Designing a minibinder for tubulin polymerization promoting protein family member 2

How does a small protein grip a surface crowded with charged and polar groups that water already solvates well? That is the problem posed by this largely helical, lysine-rich site on tubulin polymerization promoting protein family member 2, from Sauria.

The target sequence, possibly one domain of the protein: MMSELEKAFHKFAMYGDTAATGNDMTGKNFSKMLKDCGVMDGKAVTSTDVDIVFNKVKTKGARTINFAEFQQAMKELCGKRFKGKSPEEALQAVYALMEGKEPANVGVPNPAPLTSLPQHQISLPSQIHRLPQGTV

The starting binder, 93 residues long: SRRRRYLRRFERRFRNLPPHLRPYYERMRERIYYAQGDQYQFQYQQGQQGQQGQETYTYEDILNTMEDKYERYLSGSAEDRREFERFLRQILP

The predicted pose of the binder on its target:
Amino acid sequence: MMSELEKAFHKFAMYGDTAATGNDMTGKNFSKMLKDCGVMDGKAVTSTDVDIVFNKVKTKGARTINFAEFQQAMKELCGKRFKGKSPEEALQAVYALMEGKEPANVGVPNPAPLTSLPQHQISLPSQIHRLPQGTV
Amino acid sequence: SRRRRYLRRFERRFRNLPPHLRPYYERMRERIYYAQGDQYQFQYQQGQQGQQGQETYTYEDILNTMEDKYERYLSGSAEDRREFERFLRQILP
């Protein structure tokens, strides 16, 4: 039985142009995973940090990482993301961000709706009176 | 020395950078030439007021990443090219 973390890893590794097995993760999908899950927050952990750590943990000459190397990368990053926690607590906090996550779909959305209007949130008249908050 | 090896490695791998990236080639070559140890430091921008901390990595970490991103720059999408250029701006402001 795979852990929820390992299931999330395989889903991100398969995103887009990856092999069907999901055993190898490209640098692009690694960055996407950390961004989608909130490990890369643009403040404590930047895209620069993520790129450097990916290249640090991967096998020399490879273009991908496996799950064990991914776990090592989280060990390298967790203290930066959760300063003030012990290494074990920071690692578990990073894993908690990623368990159960799936890649955000970046496929082309449907063409812009003809209305400048919410699609499913305010799809019917009865929702309109509820809140002026606007959306724009 | 390690510095000389890094300089030769860098020059060999990046001597054909496109003209618009030549300033980054020269800045990095100068950083390696005058390096006083293995630590590479650069400032990153965080927060609202433009205040920032300083990142520290090894030259090995930085060069490994530059080489990987440049390989993708040469064979990748426009997004890959923008990511390499963004990386250069971040580490060589």

All structures and binding outcomes here come from computation, and none has been measured. Each trial mutates the working design, meaning the best so far, and is compared with it. Target residues are marked as such; all others are the binder's.

Trial 1. Problem: R22Q changes an arginine in helix 2 that has no lasting contact with the target. True or false: it would impair recognition? Solution: True, recognition is predicted to suffer, so R22 stays. Q22 makes no lasting contact either. Elsewhere, K69 loses its salt bridge to target D51 and T65 loses packing, but the contacts do not explain how position 22 would cause this.

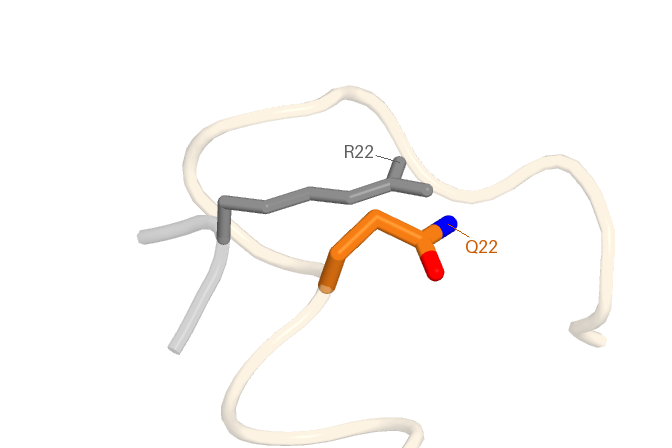
R22Q, with the old side chain gray and the new one orange; target residues, blue in close-ups, are too distant to appear here. In every panel, a dashed line is a polar contact in that particular model; the text follows the consensus of the predictions, so the two can differ.

Trial 2. Problem: R72E reverses the charge of a helix 3 residue that only grazes target G27, K28 and R63. What would you expect it to do to binding, if anything? Solution: It is predicted to strengthen binding, and joins the working design. E72 forms a salt bridge with target R63, and D68 gains one with target K58. An acid probably suits these basic neighbours better than another positive charge does.

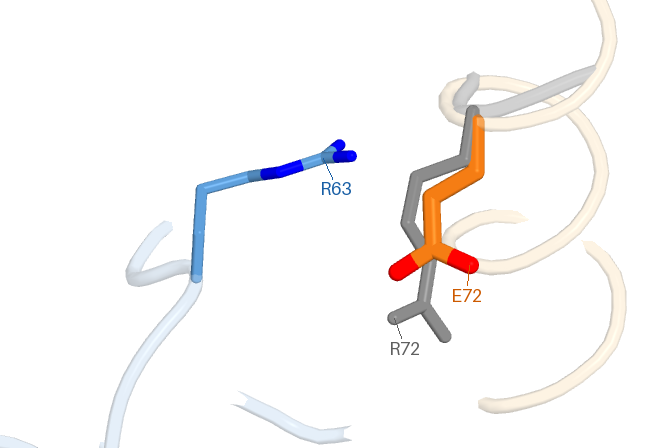
R72E beside target R63, with the old binder laid onto the new pose.

Trial 3. Problem: F42Y and D61V come together. F42, in strand 1, rests on target T48, and D61, in helix 3, on target K56. Would dropping this pair mean missing a better binder? Solution: Yes, predicted binding improves, and both are carried forward. The pose shifts, with Y42 hydrogen bonding to target D49 and lying against target I52, while V61 stays on target K56. T65 gains a hydrogen bond to target N55, and Y57 loses one to target D49. The added hydroxyl or the nonpolar valine may help, but neither can be credited alone.

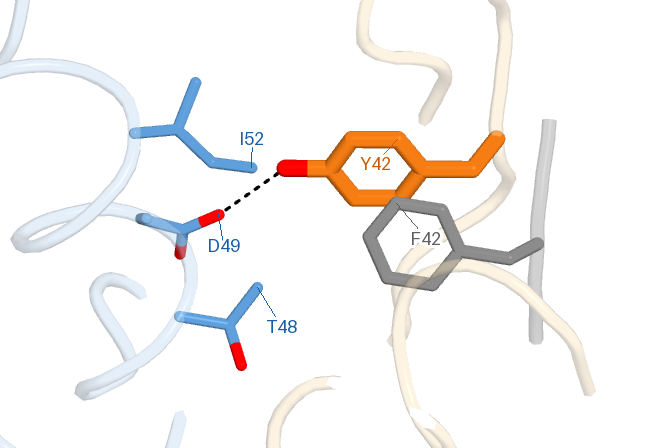
F42Y with target T48, D49 and I52.

Trial 4. Problem: E71, in helix 3, has no stable target partner in the working design. What is the expected affinity change for E71R? Solution: None to speak of is predicted, and E71 stays. R71 finds no stable partner either, which probably explains why reversing the charge matters so little.

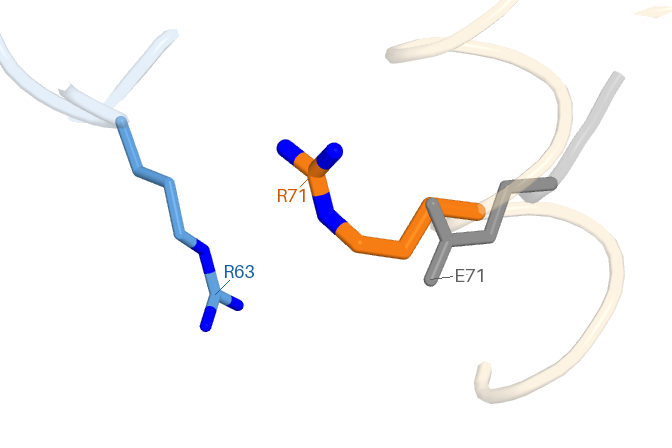
E71R with target R63.

Trial 5. Problem: K69H replaces a helix 3 lysine that lies against target D51 and forms a salt bridge with it. Is it true that recognition would be impaired? Solution: Yes, modelled binding weakens, and K69 is retained. H69 hydrogen bonds to target D51, but the salt bridge goes, as does the bond from T65 to target N55. A shorter, mostly neutral histidine is probably a poorer partner for that carboxylate.

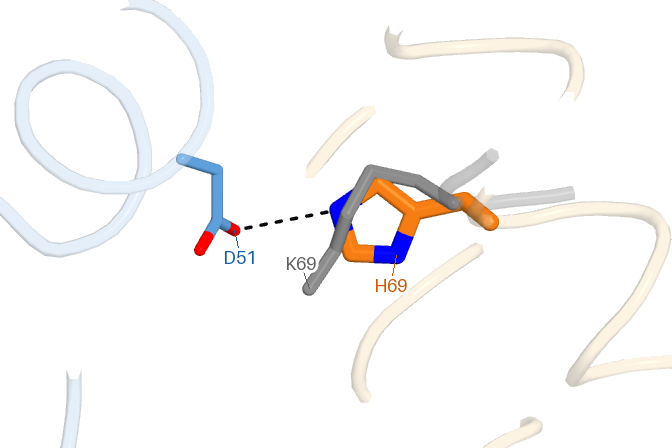
K69H with target D51.

Trial 6. Problem: Y44E is paired with T65N. Y44, in strand 1, leans on target K80. T65, in helix 3, sits against target D51, I52 and N55, hydrogen bonding to the last. What would you expect for the strength of binding? Solution: It is predicted to fall sharply, and neither mutation is kept. The binder can no longer be placed reliably on the target, so there are no new contacts to interpret, and this trial cannot divide the blame.

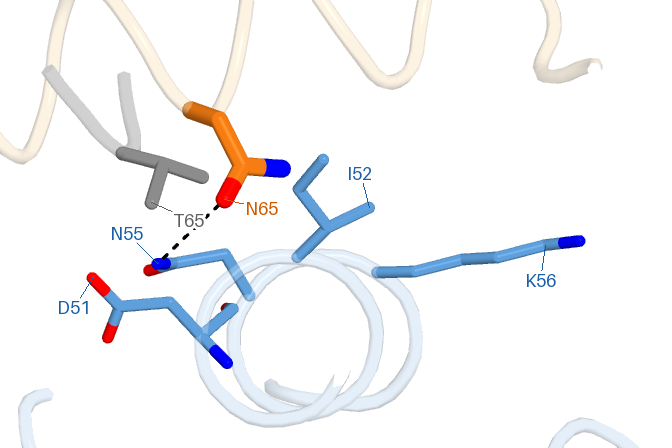
T65N with target D51, I52, N55 and K56.

Trial 7. Problem: Y44W and E55Q alter two neighbours of target K80. Y44 rests against it, while E55, in strand 2, forms a salt bridge with it but lies near the like charge of target D49. Would skipping this variant forfeit a better binder? Solution: No, predicted binding declines steeply, and the pair is dropped. W44 still meets target K80, whereas Q55 scarcely reaches it. The larger ring, the weakened contact or their combination could be responsible.

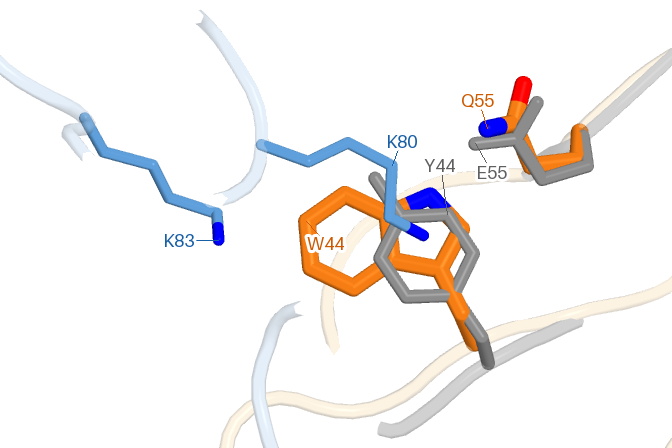
Y44W and E55Q with target K80 and K83, the old binder laid onto the new pose.

Trial 8. Problem: Y57, in strand 2, lies against target I52 and K56. What affinity change is expected for Y57D? Solution: Essentially none is predicted, so Y57 remains. D57 gives up the ring's packing and forms a salt bridge with target K56. The two may offset each other, or the position may simply contribute little.

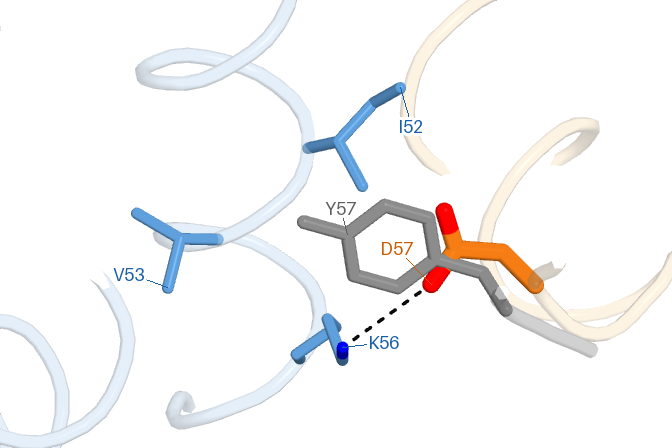
Y57D with target I52, V53 and K56.

Trial 9. Problem: T65I replaces the threonine that nestles against target D51, I52 and N55 and hydrogen bonds to that asparagine. True or false: recognition would suffer? Solution: True, the predicted loss is large, and T65 stays. I65 touches the same three residues without the hydrogen bond. Although some contacts form elsewhere, Y42 leaves target I52, and Y57 and V61 leave target K56. The bulkier side chain probably disturbs a close fit.

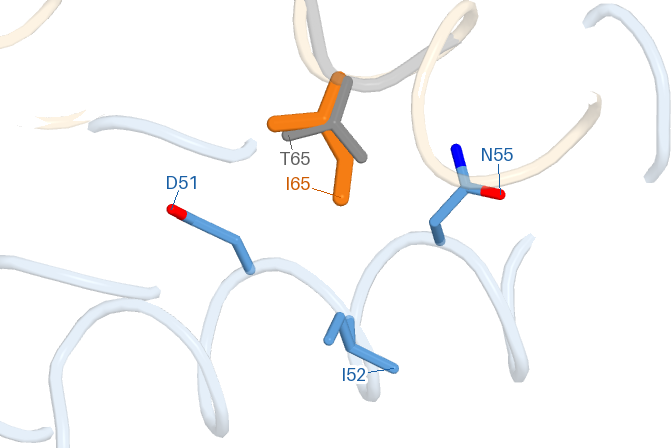
T65I with target D51, I52 and N55, the old binder laid onto the new pose.

Trial 10. Problem: Y44K and V61Y change residues that rest on target K80 and K56, respectively. What, if anything, should happen to binding? Solution: Probably nothing, according to the prediction, and neither is adopted. In a shifted pose, K44 forms a salt bridge with target D49, touches target T46 and hydrogen bonds to the backbone of target A44. Y61 stays on target K56. These gains may be cancelled by losses, including the contact of Y42 with target I52.

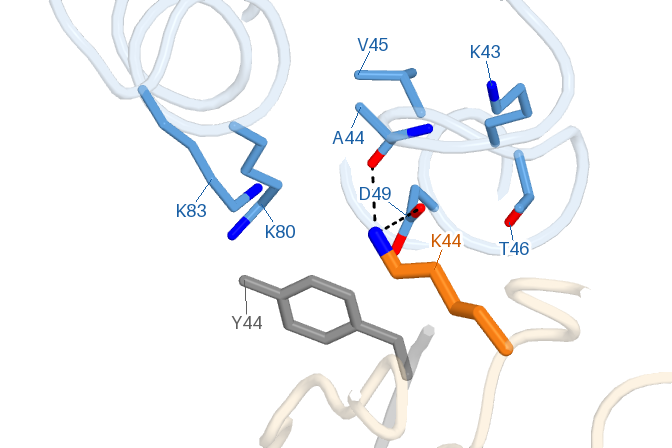
Y44K with nearby target residues, including A44, T46, D49 and K80.

Trial 11. Problem: I62L moves a side-chain branch in a helix 3 residue that packs against target I52. Would leaving it out mean missing a better binder? Solution: No, computed binding is far weaker, so I62 is retained. L62 only brushes target I52, and Y42 loses its contact with that residue too. Leucine and isoleucine are equal in size and similarly hydrophobic, which suggests that shape matters here.

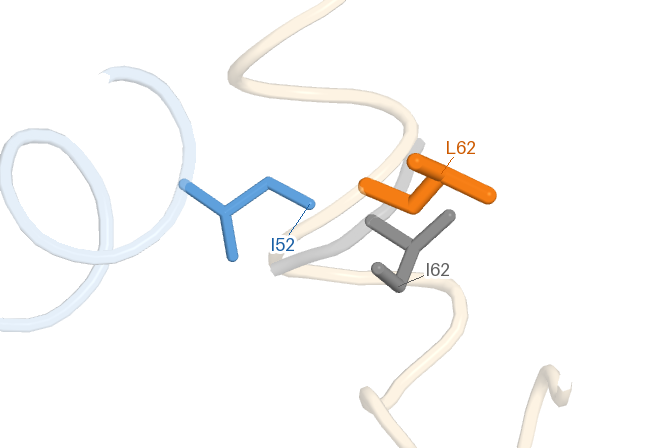
I62L with target I52.

Trial 12. Problem: Y57S removes the ring lying against target I52 and K56. What is the expected change in affinity? Solution: Predicted affinity holds about level, and the working design is unchanged. S57 makes only glancing contact with target I52, while E71 gains a salt bridge to target R63. With both serine and aspartate tolerated, the ring at 57 appears dispensable.

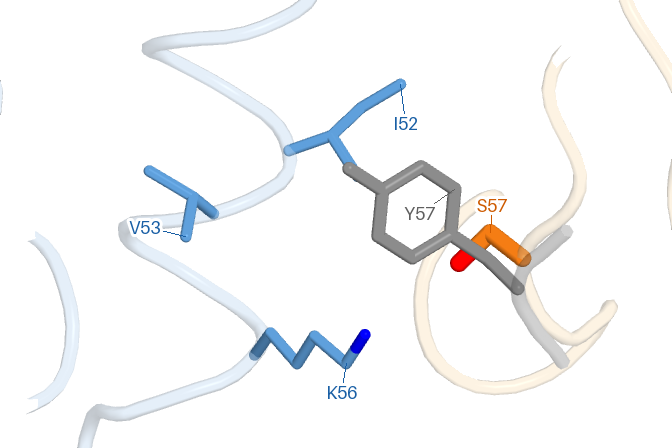
Y57S with target I52, V53 and K56.

Trial 13. Problem: D68Y replaces a helix 3 aspartate that hydrogen bonds to target N55. Is it true that this would impair recognition? Solution: Not true; recognition is predicted to improve, and D68Y enters the working design. Y68 packs against target G27, F54, N55, K58 and R63, and hydrogen bonds to the backbone of target G27 and R63. E71 also engages target R63, although T65 loses its hydrogen bond to target N55. The ring probably fills a recess that aspartate cannot, with its hydroxyl anchoring the far end.

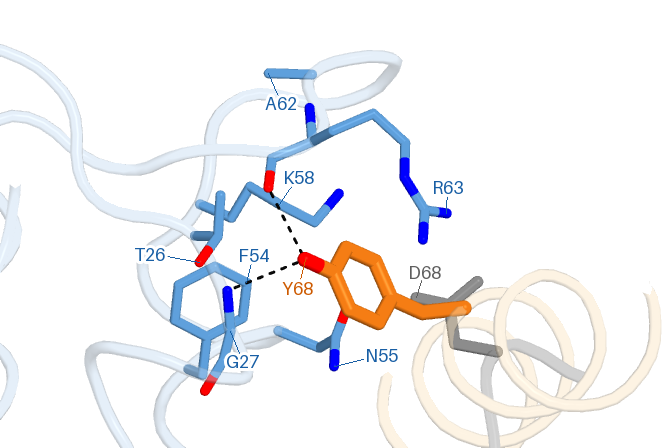
D68Y with nearby target residues, including G27, F54, N55, K58 and R63.

Trial 14. Problem: G47H adds a side chain to a loop glycine with no persistent target contact. How would you expect binding strength to respond? Solution: It is predicted to stay about the same, and G47 remains. H47 rests against target K43, but a contact between two loops, both possibly mobile, may be worth little.

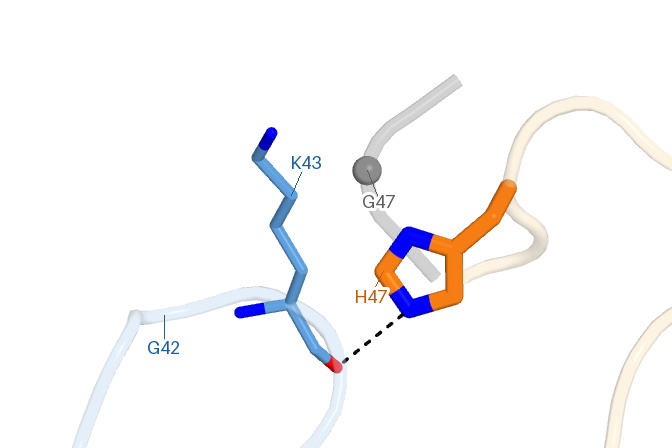
G47H with target G42 and K43, the old binder laid onto the new pose.

Trial 15. Problem: T65N now comes alone, replacing the threonine seated on target D51, I52 and N55. Would discarding it lose us a better binder? Solution: No, modelled binding drops greatly, and T65 stays. N65 touches target D51 and I52 but no longer target N55. Both Y42 and I62 come off target I52, though V61 moves onto it. Polarity alone is evidently not enough, and the amide probably fits this space poorly.

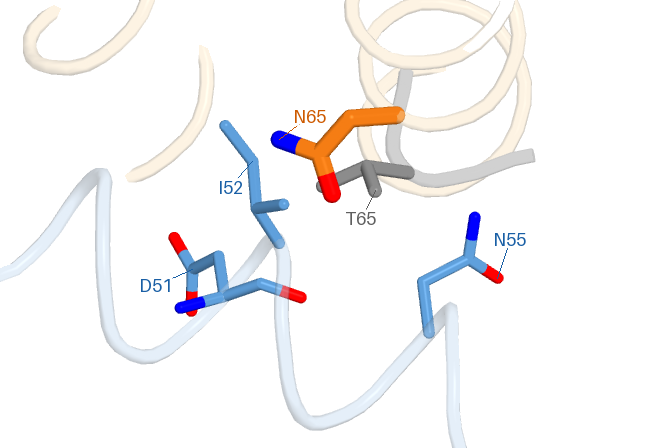
T65N with target D51, I52 and N55.

Trial 16. Problem: T65I and Y68E come together. T65 contacts target D51, I52 and N55, while Y68 lies among target G27, F54, N55, K58 and R63. What affinity change is expected? Solution: A large decrease is predicted, and neither is kept. I65 retains the same neighbours, but E68 loses the backbone hydrogen bonds and merely skims target N55, K58 and R63. T65I is costly alone in trial 9, so the share due to the missing ring is uncertain.

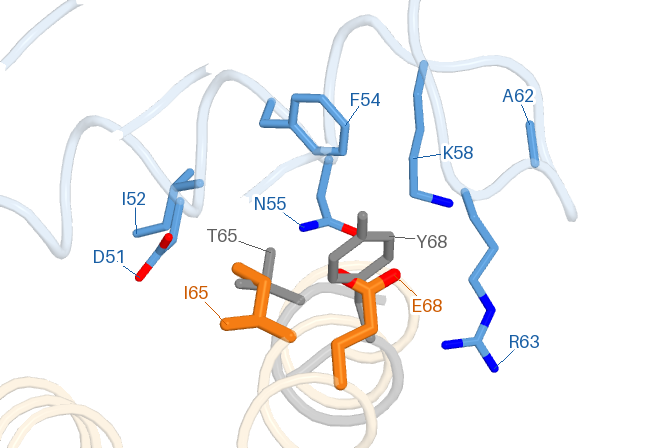
Y68E and T65I with target residues including D51, I52, F54, N55, K58 and R63.

Trial 17. Problem: Y68E is paired with E72Y. Y68 occupies its recess beside target F54, and E72 now rests on target K28. True or false: the pair would impair recognition? Solution: True, predicted binding weakens, and the working design stands. E68 offers only a hydrogen bond to target N55, while Y72 keeps the contact with target K28. Losing the packing of Y68 is a plausible cause, but removing the acid at 72 may contribute.

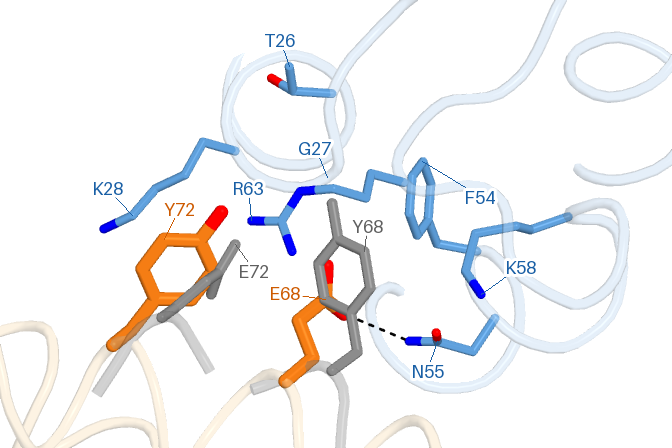
Y68E and E72Y with target residues including G27, K28, F54, N55 and R63.

Trial 18. Problem: T65Q puts a longer amide where threonine meets target D51, I52 and N55. What would you expect it to do to binding? Solution: It is predicted to weaken binding severely, and T65 is retained. No trustworthy bound arrangement emerges, so contacts cannot supply a reason. Taken with isoleucine and asparagine, however, glutamine suggests that there is little room here for anything larger than threonine.

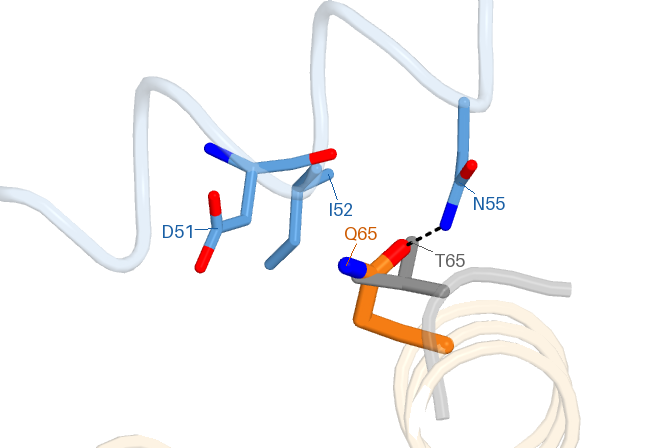
T65Q with target D51, I52 and N55.

Trial 19. Problem: E55S removes the acid that pairs with target K80 and sits near target D49. Would dropping it mean missing a better binder? Solution: No, predicted binding is about the same, and E55 stays. S55 hydrogen bonds to both target D49 and K80. Those bonds, together with relief of the repulsion between acids, may make up for the lost salt bridge.

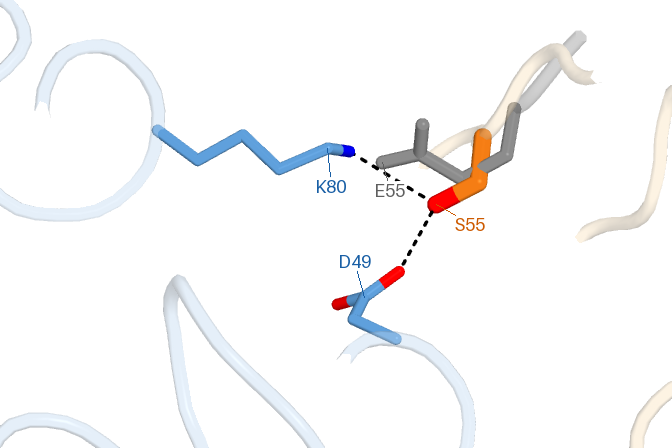
E55S with target D49 and K80.

The best design overall is the one from trial 13, carrying F42Y, D61V, D68Y and R72E. It is predicted to bind far better than the starting design, and its interface is modelled with confidence.

Its sequence: SRRRRYLRRFERRFRNLPPHLRPYYERMRERIYYAQGDQYQYQYQQGQQGQQGQETYTYEVILNTMEYKYEEYLSGSAEDRREFERFLRQILP

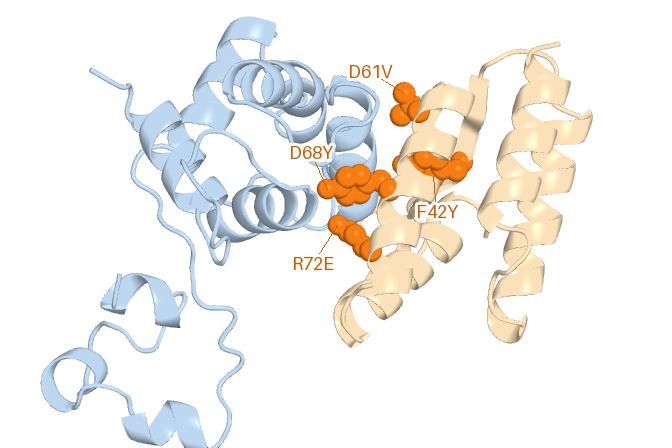
The whole final complex, with the target pale blue, the binder pale orange and the side chains that differ from the start as orange spheres.

Against this target, the predictions favor an interface carried by binder helix 3. It needs the shape of isoleucine at 62 against target I52, a compact threonine at 65 against target D51, I52 and N55, a tyrosine at 68 reaching target F54 and the nearby backbone, and a lysine at 69 paired with target D51. Glutamate is preferred to arginine at 72, near target K28 and R63. Y42 and V61 are favored as a pair, resting on target T48 and I52 and on target K56, respectively. In helix 4, F87 helps cover target I52 and D80 pairs with target K28, though neither is tested by mutation.

The predictions leave more freedom at 47, 57 and 71, and allow serine at 55. They argue against larger side chains at 65, whether polar or hydrophobic, as well as leucine at 62, histidine at 69 and Y44W combined with E55Q. Both variants that remove Y68 also fare worse, and R22Q warns that even a residue outside the interface can cost predicted affinity.